The target was a DUF6881 domain-containing protein from Pseudomonadota.

Target sequence: MEYIDVEWLHQDSNEPVRLVSELDHRRYEIRKLEFFSGGKVGFASQDRNSPGTELGNAEVPSLTEINESLEFNGISISSQTFEILWAAHAVPAA

Starting nanobody, numbered sequentially along its chain: QVQLVESGGGLVQAGGSLRLSCAASGSTSIITYMGWYRQAPGKQRELVAAINLVNSLTYADSVKGRFTLSRDNAKNTVYLQMNSLKPEDTAVYYCNVRSSENYWGQGTQVTVSS

Structure prediction before any mutation:
């Protein structure tokens, strides 16, 4: 498993500004969080999603490729960091 | 000098399906965003579905659950599978591709008859 945290620089309030992903060995998403500028957080996994967030159906490029664009700033994170974020945000809306 | 090849539009009965495709070629910069917008007569162009470089998928509320966007990275191509089509989906559909610049396709007509 690989875990990445990617900032996305844009001005569209309907798109996430940060994506945190758990990737399998083929770089397909297993779980992800999408953070929006208004503070909303979407989540997705194989068995449950928040409204408006779902797992992608394409391979996620390497961090080297992602960081070639000035729009993105991606880093590797630990599984422990991912699990803290997942536990905090992958919850049903109140 | 990105070139976009759009296909898959046409006339279909309500409840039917269509699959749009858009292939991008000639980009010297990495493609960071691909998707579809639509414009009906007298309306503003609106987002239908898009995917970014890191698989953020976004759908308009009016198409969620009926339309599916997918991407083939090797071909720089996006596909829009449109199921359960409604007359309200009638519009010209435009491919949008972003890299160093913002590129638009010529548009393909989708007409859904009642």
């Amino acid at each position: 498993m690989e875990y990445i945290d990617v900032e996305w620089l844009h001005q569209d309030s309907n798109e996430p500004v940060r994506l945190v992903s758990e990737l399998d060995h083929r770089r397909y998403e297993i779980r992800k969080l999408e953070f929006f500028s208004g503070g909303k957080v979407g989540f997705a996994s194989q068995d449950r999603n928040s409204p408006g967030t779902e797992l992608g159906n394409a391979e996620v490029p390497s961090l080297t490729e992602i960081n070639e664009s000035l729009e993105f700033n991606g880093i590797s994170i630990s599984s422990q960091t991912f699990e803290i974020l997942w536990a905090a945000h992958a919850v049903p809306a109140a | 000098q990105v070139q976009l090849v759009e296909s898959g539009g046409g006339l279909v009965q309500a409840g039917g399906s269509l699959r749009l495709s858009c292939a991008a070629s000639g980009s010297t910069s990495i493609i960071t965003y691909m998707g579809w917008y639509r414009q009906a007569p007298g309306k503003q162009r609106e987002l239908v579905a898009a995917i970014n470089l890191v698989n953020s998928l976004t759908y308009a509320d009016s198409v969620k659950g009926r339309f599916t966007l997918s991407r083939d990275n090797a071909k720089n191509t996006v596909y829009l599978q449109m199921n359960s089509l409604k007359p309200e989906d009638t519009a010209v559909y435009y491919c949008n591709v972003r890299s160093s610049e913002n590129y638009w396709g010529q548009g393909t007509q989708v007409t859904v008859s009642s």

All structures and changes in binding described here were computational predictions, and none was measured experimentally.

The first candidate, T58I in CDR2, was predicted to bind about as well as the starting nanobody, which remained the working design. Thr58 had lain against the target's Glu15 and hydrogen-bonded to it. Isoleucine, lacking a hydroxyl, gave up that bond but touched both Asn14 and Glu15, while the binder's Ser56 formed its own bond to Glu15. The threonine's bond therefore appeared dispensable.

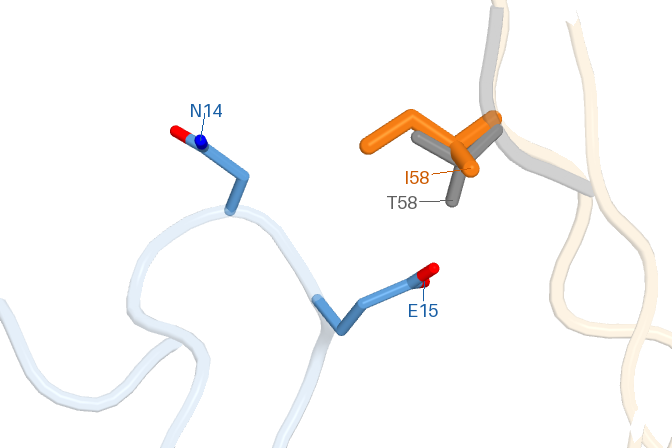
T58I beside the target's Asn14 and Glu15, with the old side chain gray, the new one orange and target residues blue. Only one of the repeated predictions is pictured each time, with dashes for its possible hydrogen bonds; a bond that most other predictions lack is treated as absent in the text.

In CDR1, I30Y was expected to hurt binding and was not kept. Ile30 had rested against Glu65 in a target helix, whereas tyrosine met Glu68 instead. The long aromatic side chain may have been unable to settle where the compact, branched one had.

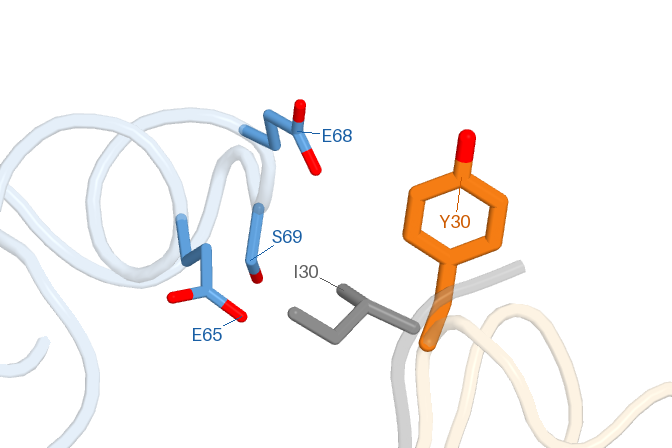
I30Y with the target's Glu65, Glu68 and Ser69.

The CDR2 replacement S56T left predicted binding essentially unchanged, and serine was retained. Ser56 had touched the target's Pro16 and hydrogen-bonded to Glu34. Threonine kept Pro16 and reached Trp8 but lost the bond, suggesting an even trade of polar for nonpolar contact.

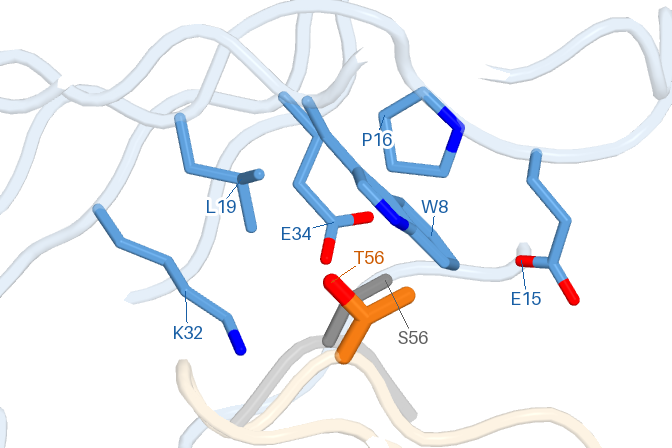
S56T among the target's Trp8, Pro16 and Glu34.

The candidate I30V+L57H was predicted to bind far worse and was discarded. In CDR1, the shorter valine lost the target's Glu65 and only grazed Glu68. In CDR2, Leu57 had leaned on the target's Glu54, but histidine merely brushed Gly56 and Asn57. Both positions thus lost close contact, and their shares of the decline could not be separated.

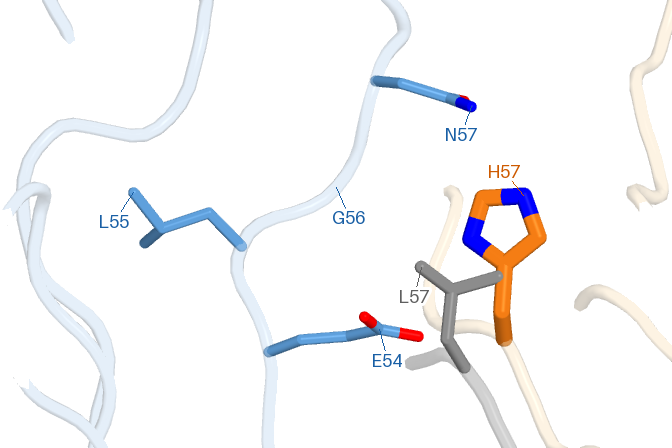
L57H beside the target loop from Glu54 to Asn57.

T32H+Y59N, spanning CDR1 and CDR2, was expected to hurt greatly and was also set aside. Like Thr32, histidine hydrogen-bonded to the target's Glu71 and lay against Glu71 and Phe72. Asn59, like the tyrosine before it, was only marginally in touch with the target's Glu54. These nearly unchanged contacts did not explain the result.

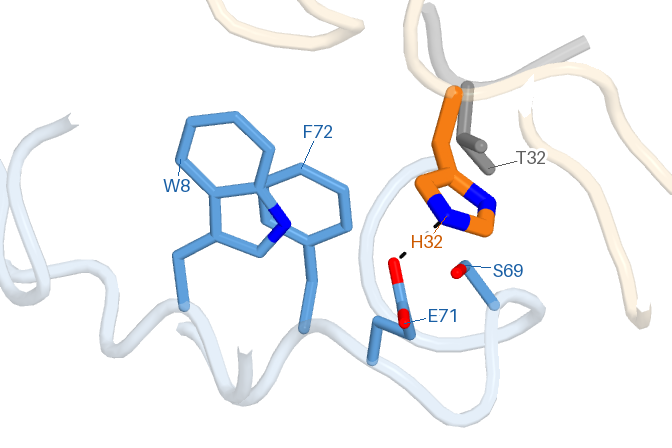
T32H near the target's Ser69, Glu71 and Phe72.

With S56W, the nanobody was predicted to bind much worse, so serine again stayed. Tryptophan preserved the Pro16 contact and the hydrogen bond to Glu34, and spread across the target's Trp8, Glu15 and Leu19. Elsewhere, the binder's Thr32 no longer rested against Glu71. Since the small threonine had been tolerated, the bulky indole probably crowded the site despite touching more of it.

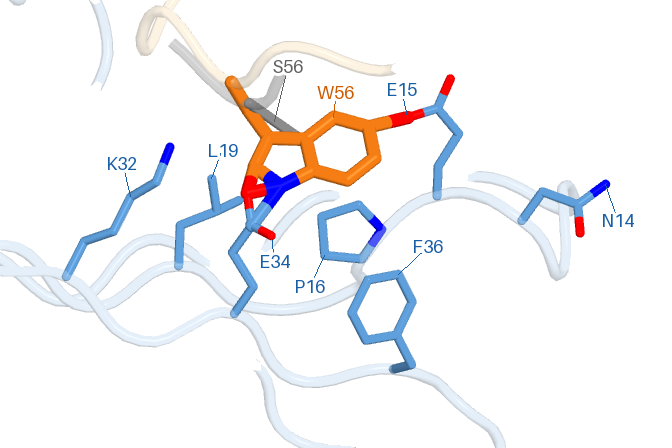
S56W surrounded by the target's Glu15, Pro16, Leu19 and Glu34.

A large loss of predicted binding followed V54Y in CDR2, which was rejected. Val54 had sat among the target's hydrophobic Val6, Leu19 and Ile66. Tyrosine exchanged Ile66 for Ile4 and Val60, and the whole binder shifted. The framework residues Tyr37 and Leu47 came into contact with the target, but the binder's Asn52 left Phe72 and Asn55 lost its backbone hydrogen bond to Lys32. The hollow seemed too small to take a ring without displacing the loop.

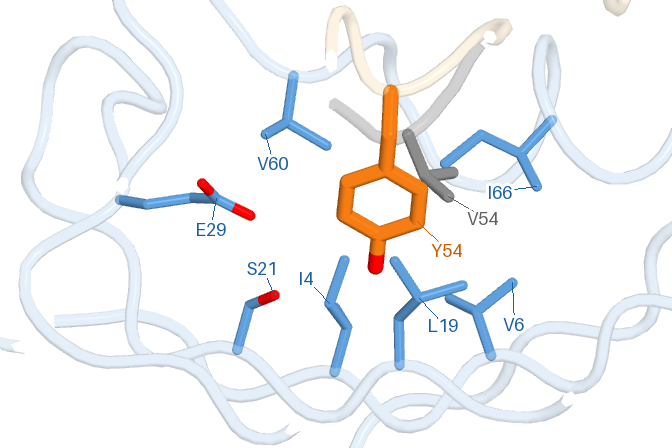
V54Y among the target's Ile4, Val6, Leu19, Val60 and Ile66.

The CDR2 pair N52L+S56K was expected to hurt and was not adopted. Asn52 had touched the target's Trp8 and Phe72, and leucine kept only Trp8. Lys56 formed a salt bridge with Glu34 in place of the serine's hydrogen bond, and also bonded to the backbone of the target's Gly52. Meanwhile, CDR1 lost close contacts with Glu65, Glu71 and Trp8. Those losses may have outweighed the charge pairing, although neither replacement could be blamed individually.

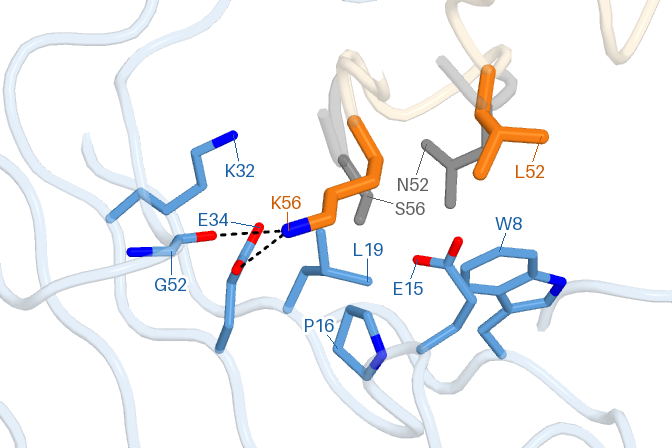
N52L+S56K with the target's Trp8, Pro16, Glu34 and Gly52.

Y59R was expected neither to help nor to hurt, leaving the working design as it was. Arginine turned the tyrosine's glancing contact with the target's Glu54 into a salt bridge, while the binder's Asn55 drew back from Ala58. A charge pair at the edge of an interface may earn little, because water already solvates both partners well.

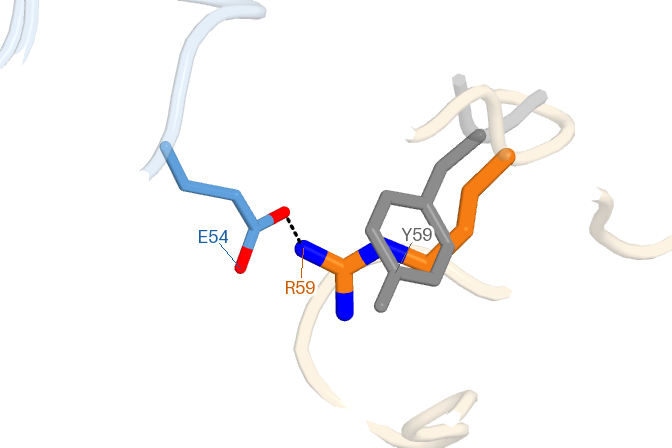
Y59R next to the target's Glu54.

Predicted binding became worse with I30L, and isoleucine was kept. Leucine has the same size but branches farther from the backbone, and it only skimmed the target's Glu65 and Ser69. Like tyrosine and valine, it failed to reproduce the close fit against Glu65, which suggested that shape mattered here beyond hydrophobicity.

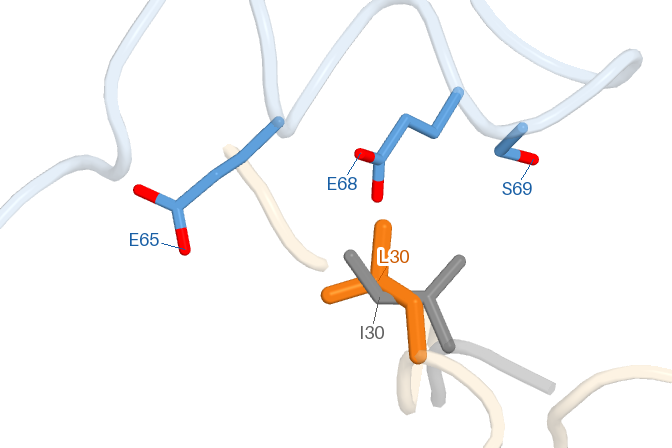
I30L facing the target's Glu65, Glu68 and Ser69.

The candidate carrying N55F in CDR2 was predicted to bind far worse and went no further. Phenylalanine retained the backbone hydrogen bond to the target's Lys32 and the contacts with Gly56 and Ala58, and added Val60. However, it lost the asparagine's hydrogen bond to the Ala58 backbone, and the binder's Thr32 again eased away from Glu71. The small amide probably supplied a polar anchor for which a ring could not compensate.

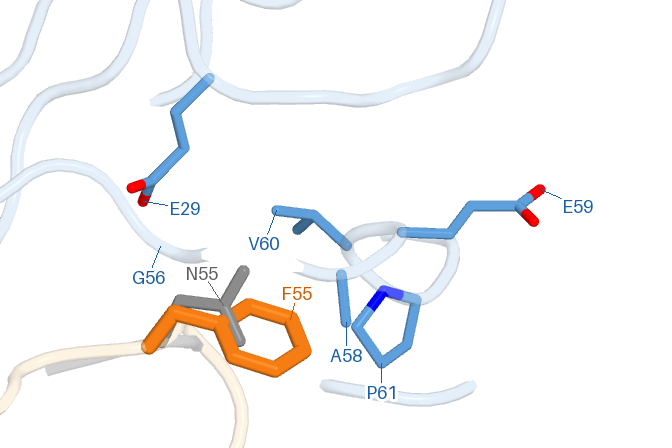
N55F beside the target's Gly56, Ala58 and Val60.

T32E was expected to hurt binding and was dropped. The nanobody adopted a different pose, in which Glu32 lay against the target's Ile77, Ser78 and Thr81 and hydrogen-bonded to the latter two, having left Glu71 and Phe72. A carboxylate in the threonine's place would have faced the like charge of Glu71, and that repulsion plausibly disfavored the original arrangement.

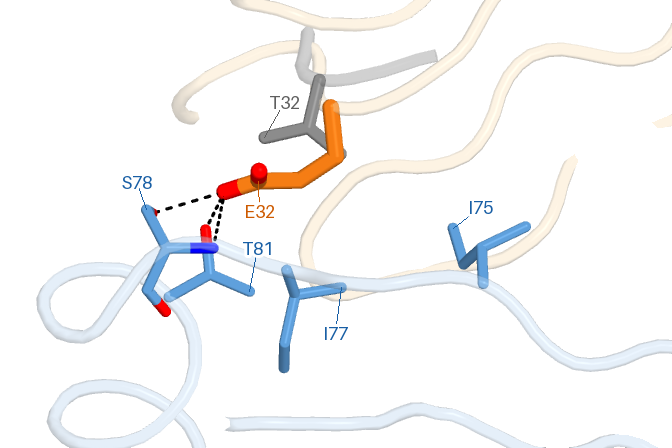
T32E near the target's Ile77, Ser78 and Thr81, with the old binder laid onto the new pose.

The CDR1 pair T32P+Y33R was predicted to bind better and became the working design. Proline stayed against the target's Glu71 without the threonine's hydrogen bond or, in this model, its Phe72 contact. Arg33 kept the tyrosine's contact with Trp8 and added a salt bridge to Glu15. The gain came even though the binder's Ile30 left Glu65, Ser56 left Pro16 and Thr58 lost its bond to Glu15. Arginine may have suited this aromatic and acidic patch, and proline may have stiffened the loop, but their contributions were not separated.

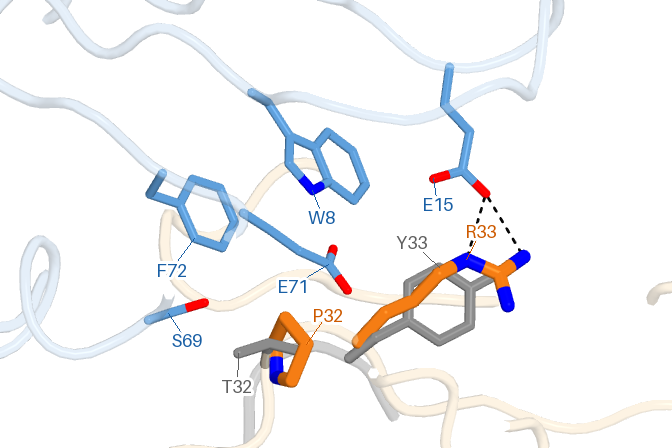
T32P+Y33R with the target's Trp8, Glu15, Glu71 and Phe72.

Relative to this new working design, R33K was expected to hurt, so arginine stayed. Lysine formed salt bridges with the target's Asp12 and Glu15 but lost the close fit against Trp8 and Glu15. Positive charge alone was apparently insufficient, perhaps because arginine's flat guanidinium group can lie against an aromatic ring while pairing with a carboxylate.

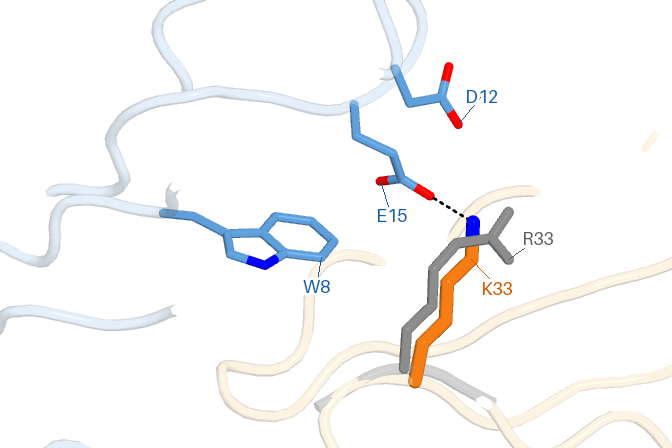
R33K among the target's Trp8, Asp12 and Glu15.

P32F gave a candidate predicted to bind far worse, and proline was retained. Phenylalanine touched the target's Phe72 as well as Glu71, and the binder's Ile30 regained Glu65, but the neighboring Arg33 no longer nestled against Glu15. The contacts explained the size of the loss poorly. An aromatic side chain may have been too bulky here, which would also fit the earlier histidine-containing candidate.

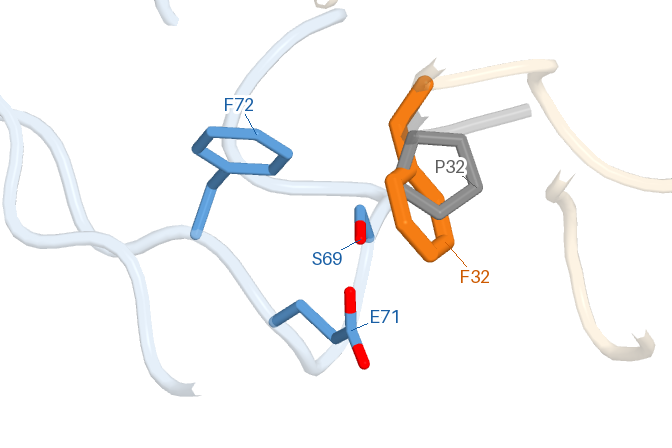
P32F beside the target's Ser69, Glu71 and Phe72.

In CDR3, S100G was expected to help and was carried forward. Ser100 had made no consistent contact with the target, whereas Gly100 hydrogen-bonded to Glu71 through its backbone. The binder's Val54 lost touch with Val6 at the same time. Removing the side chain may have given the loop the room or flexibility to approach Glu71.

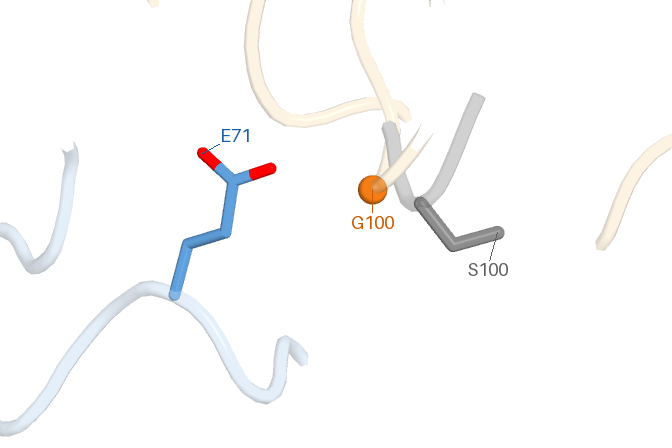
S100G next to the target's Glu71.

The CDR2 replacements L53D+V54I were predicted to make binding far worse and were rejected. Leu53 had been set against the target's Pro61, Ile66 and Phe72, and Val54 against Leu19 and Ile66. The candidate could not be placed reliably on the target, so its contacts were unknown. Burying an aspartate in this hydrophobic patch was a likely cause, although the larger isoleucine could also have contributed.

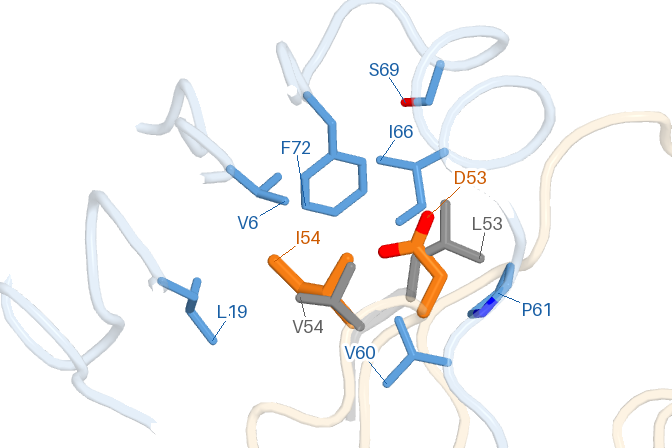
L53D+V54I with the target's Leu19, Pro61, Ile66 and Phe72.

P32T+N52S was expected to hurt, and the working design was left unchanged. The restored Thr32 hydrogen-bonded to the target's Glu71 and touched Glu71 and Phe72, both of which proline also touched in the working design. Ser52 kept Trp8 but lost Phe72, as leucine had. The binder's Ser56 switched its bond from Glu34 to Glu15, Arg33 loosened from Glu15, and Arg98 in CDR3 lost its salt bridge to that residue. Either replacement could have caused the decline.

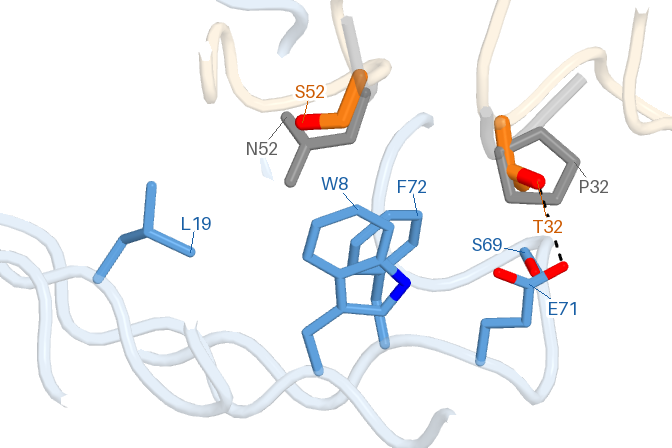
P32T+N52S with the target's Trp8, Glu71 and Phe72.

With T58R, the nanobody was predicted to bind better, and the replacement was kept. Thr58 had by then only skirted the target's Asn14 and Glu15. Arginine lay along Glu15 and Phe36, formed salt bridges with Glu15 and Glu34, and hydrogen-bonded to the backbone of Gly52. The binder's Arg98 gave up Glu15, and Pro32 lost Phe72. Since isoleucine had made no difference in the starting design, the gain probably reflected arginine's reach and charge in this acidic region.

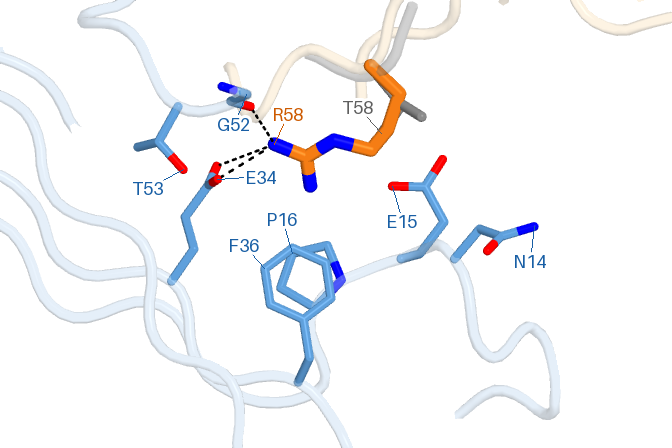
T58R among the target's Glu15, Glu34, Phe36 and Gly52.

The best design overall thus combined T32P+Y33R+T58R+S100G. It was predicted to bind far better than the starting nanobody, with a confidently modelled interface.

Final sequence: QVQLVESGGGLVQAGGSLRLSCAASGSTSIIPRMGWYRQAPGKQRELVAAINLVNSLRYADSVKGRFTLSRDNAKNTVYLQMNSLKPEDTAVYYCNVRSGENYWGQGTQVTVSS

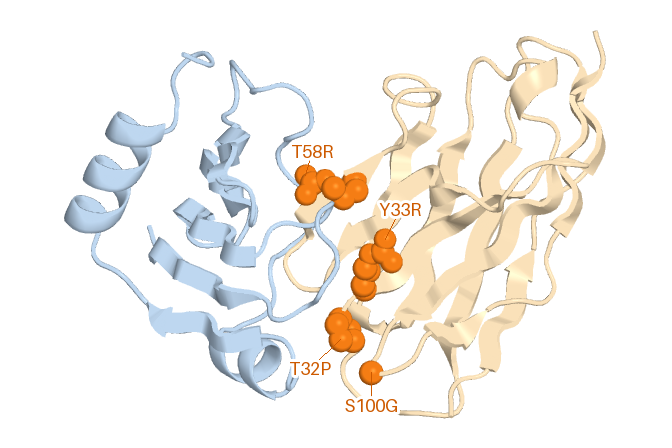
The final complex, with the target pale blue, the binder pale orange and side chains that differ from the start shown as orange spheres.

Taken together, the predictions favored a binder whose CDR2 fitted the target's hydrophobic surface closely. Leu53 covered Pro61 and Phe72, Val54 sat against Leu19 and Ile66, and Asn52 spanned Trp8 and Phe72. Small polar residues suited the adjoining positions, with Asn55 bonding to the target's Lys32 and Ala58, and Ser56 to Glu34, although threonine was tolerated at 56. At the margins, the binder's Ile30 met Glu65 and Leu57 met Glu54.

The predictions also favored arginine at binder positions 33 and 58, where it could engage the acidic Glu15 or Glu34 while lying against Trp8 or Phe36. Arg98 added a salt bridge to the target's Asp12. Near Glu71, the preferred combination was proline at 32 and glycine at 100, although the glycine's backbone bond was not evident in the final model.

The predictions disfavored aromatic side chains at binder positions 30, 32, 54, 55 and 56, leucine at 30, glutamate at 32, lysine in place of Arg33 and, less certainly, a charge at 53. Extra contacts or a peripheral salt bridge did not by themselves improve predicted binding, which appeared to depend on matching charge while preserving the close fit of the loops.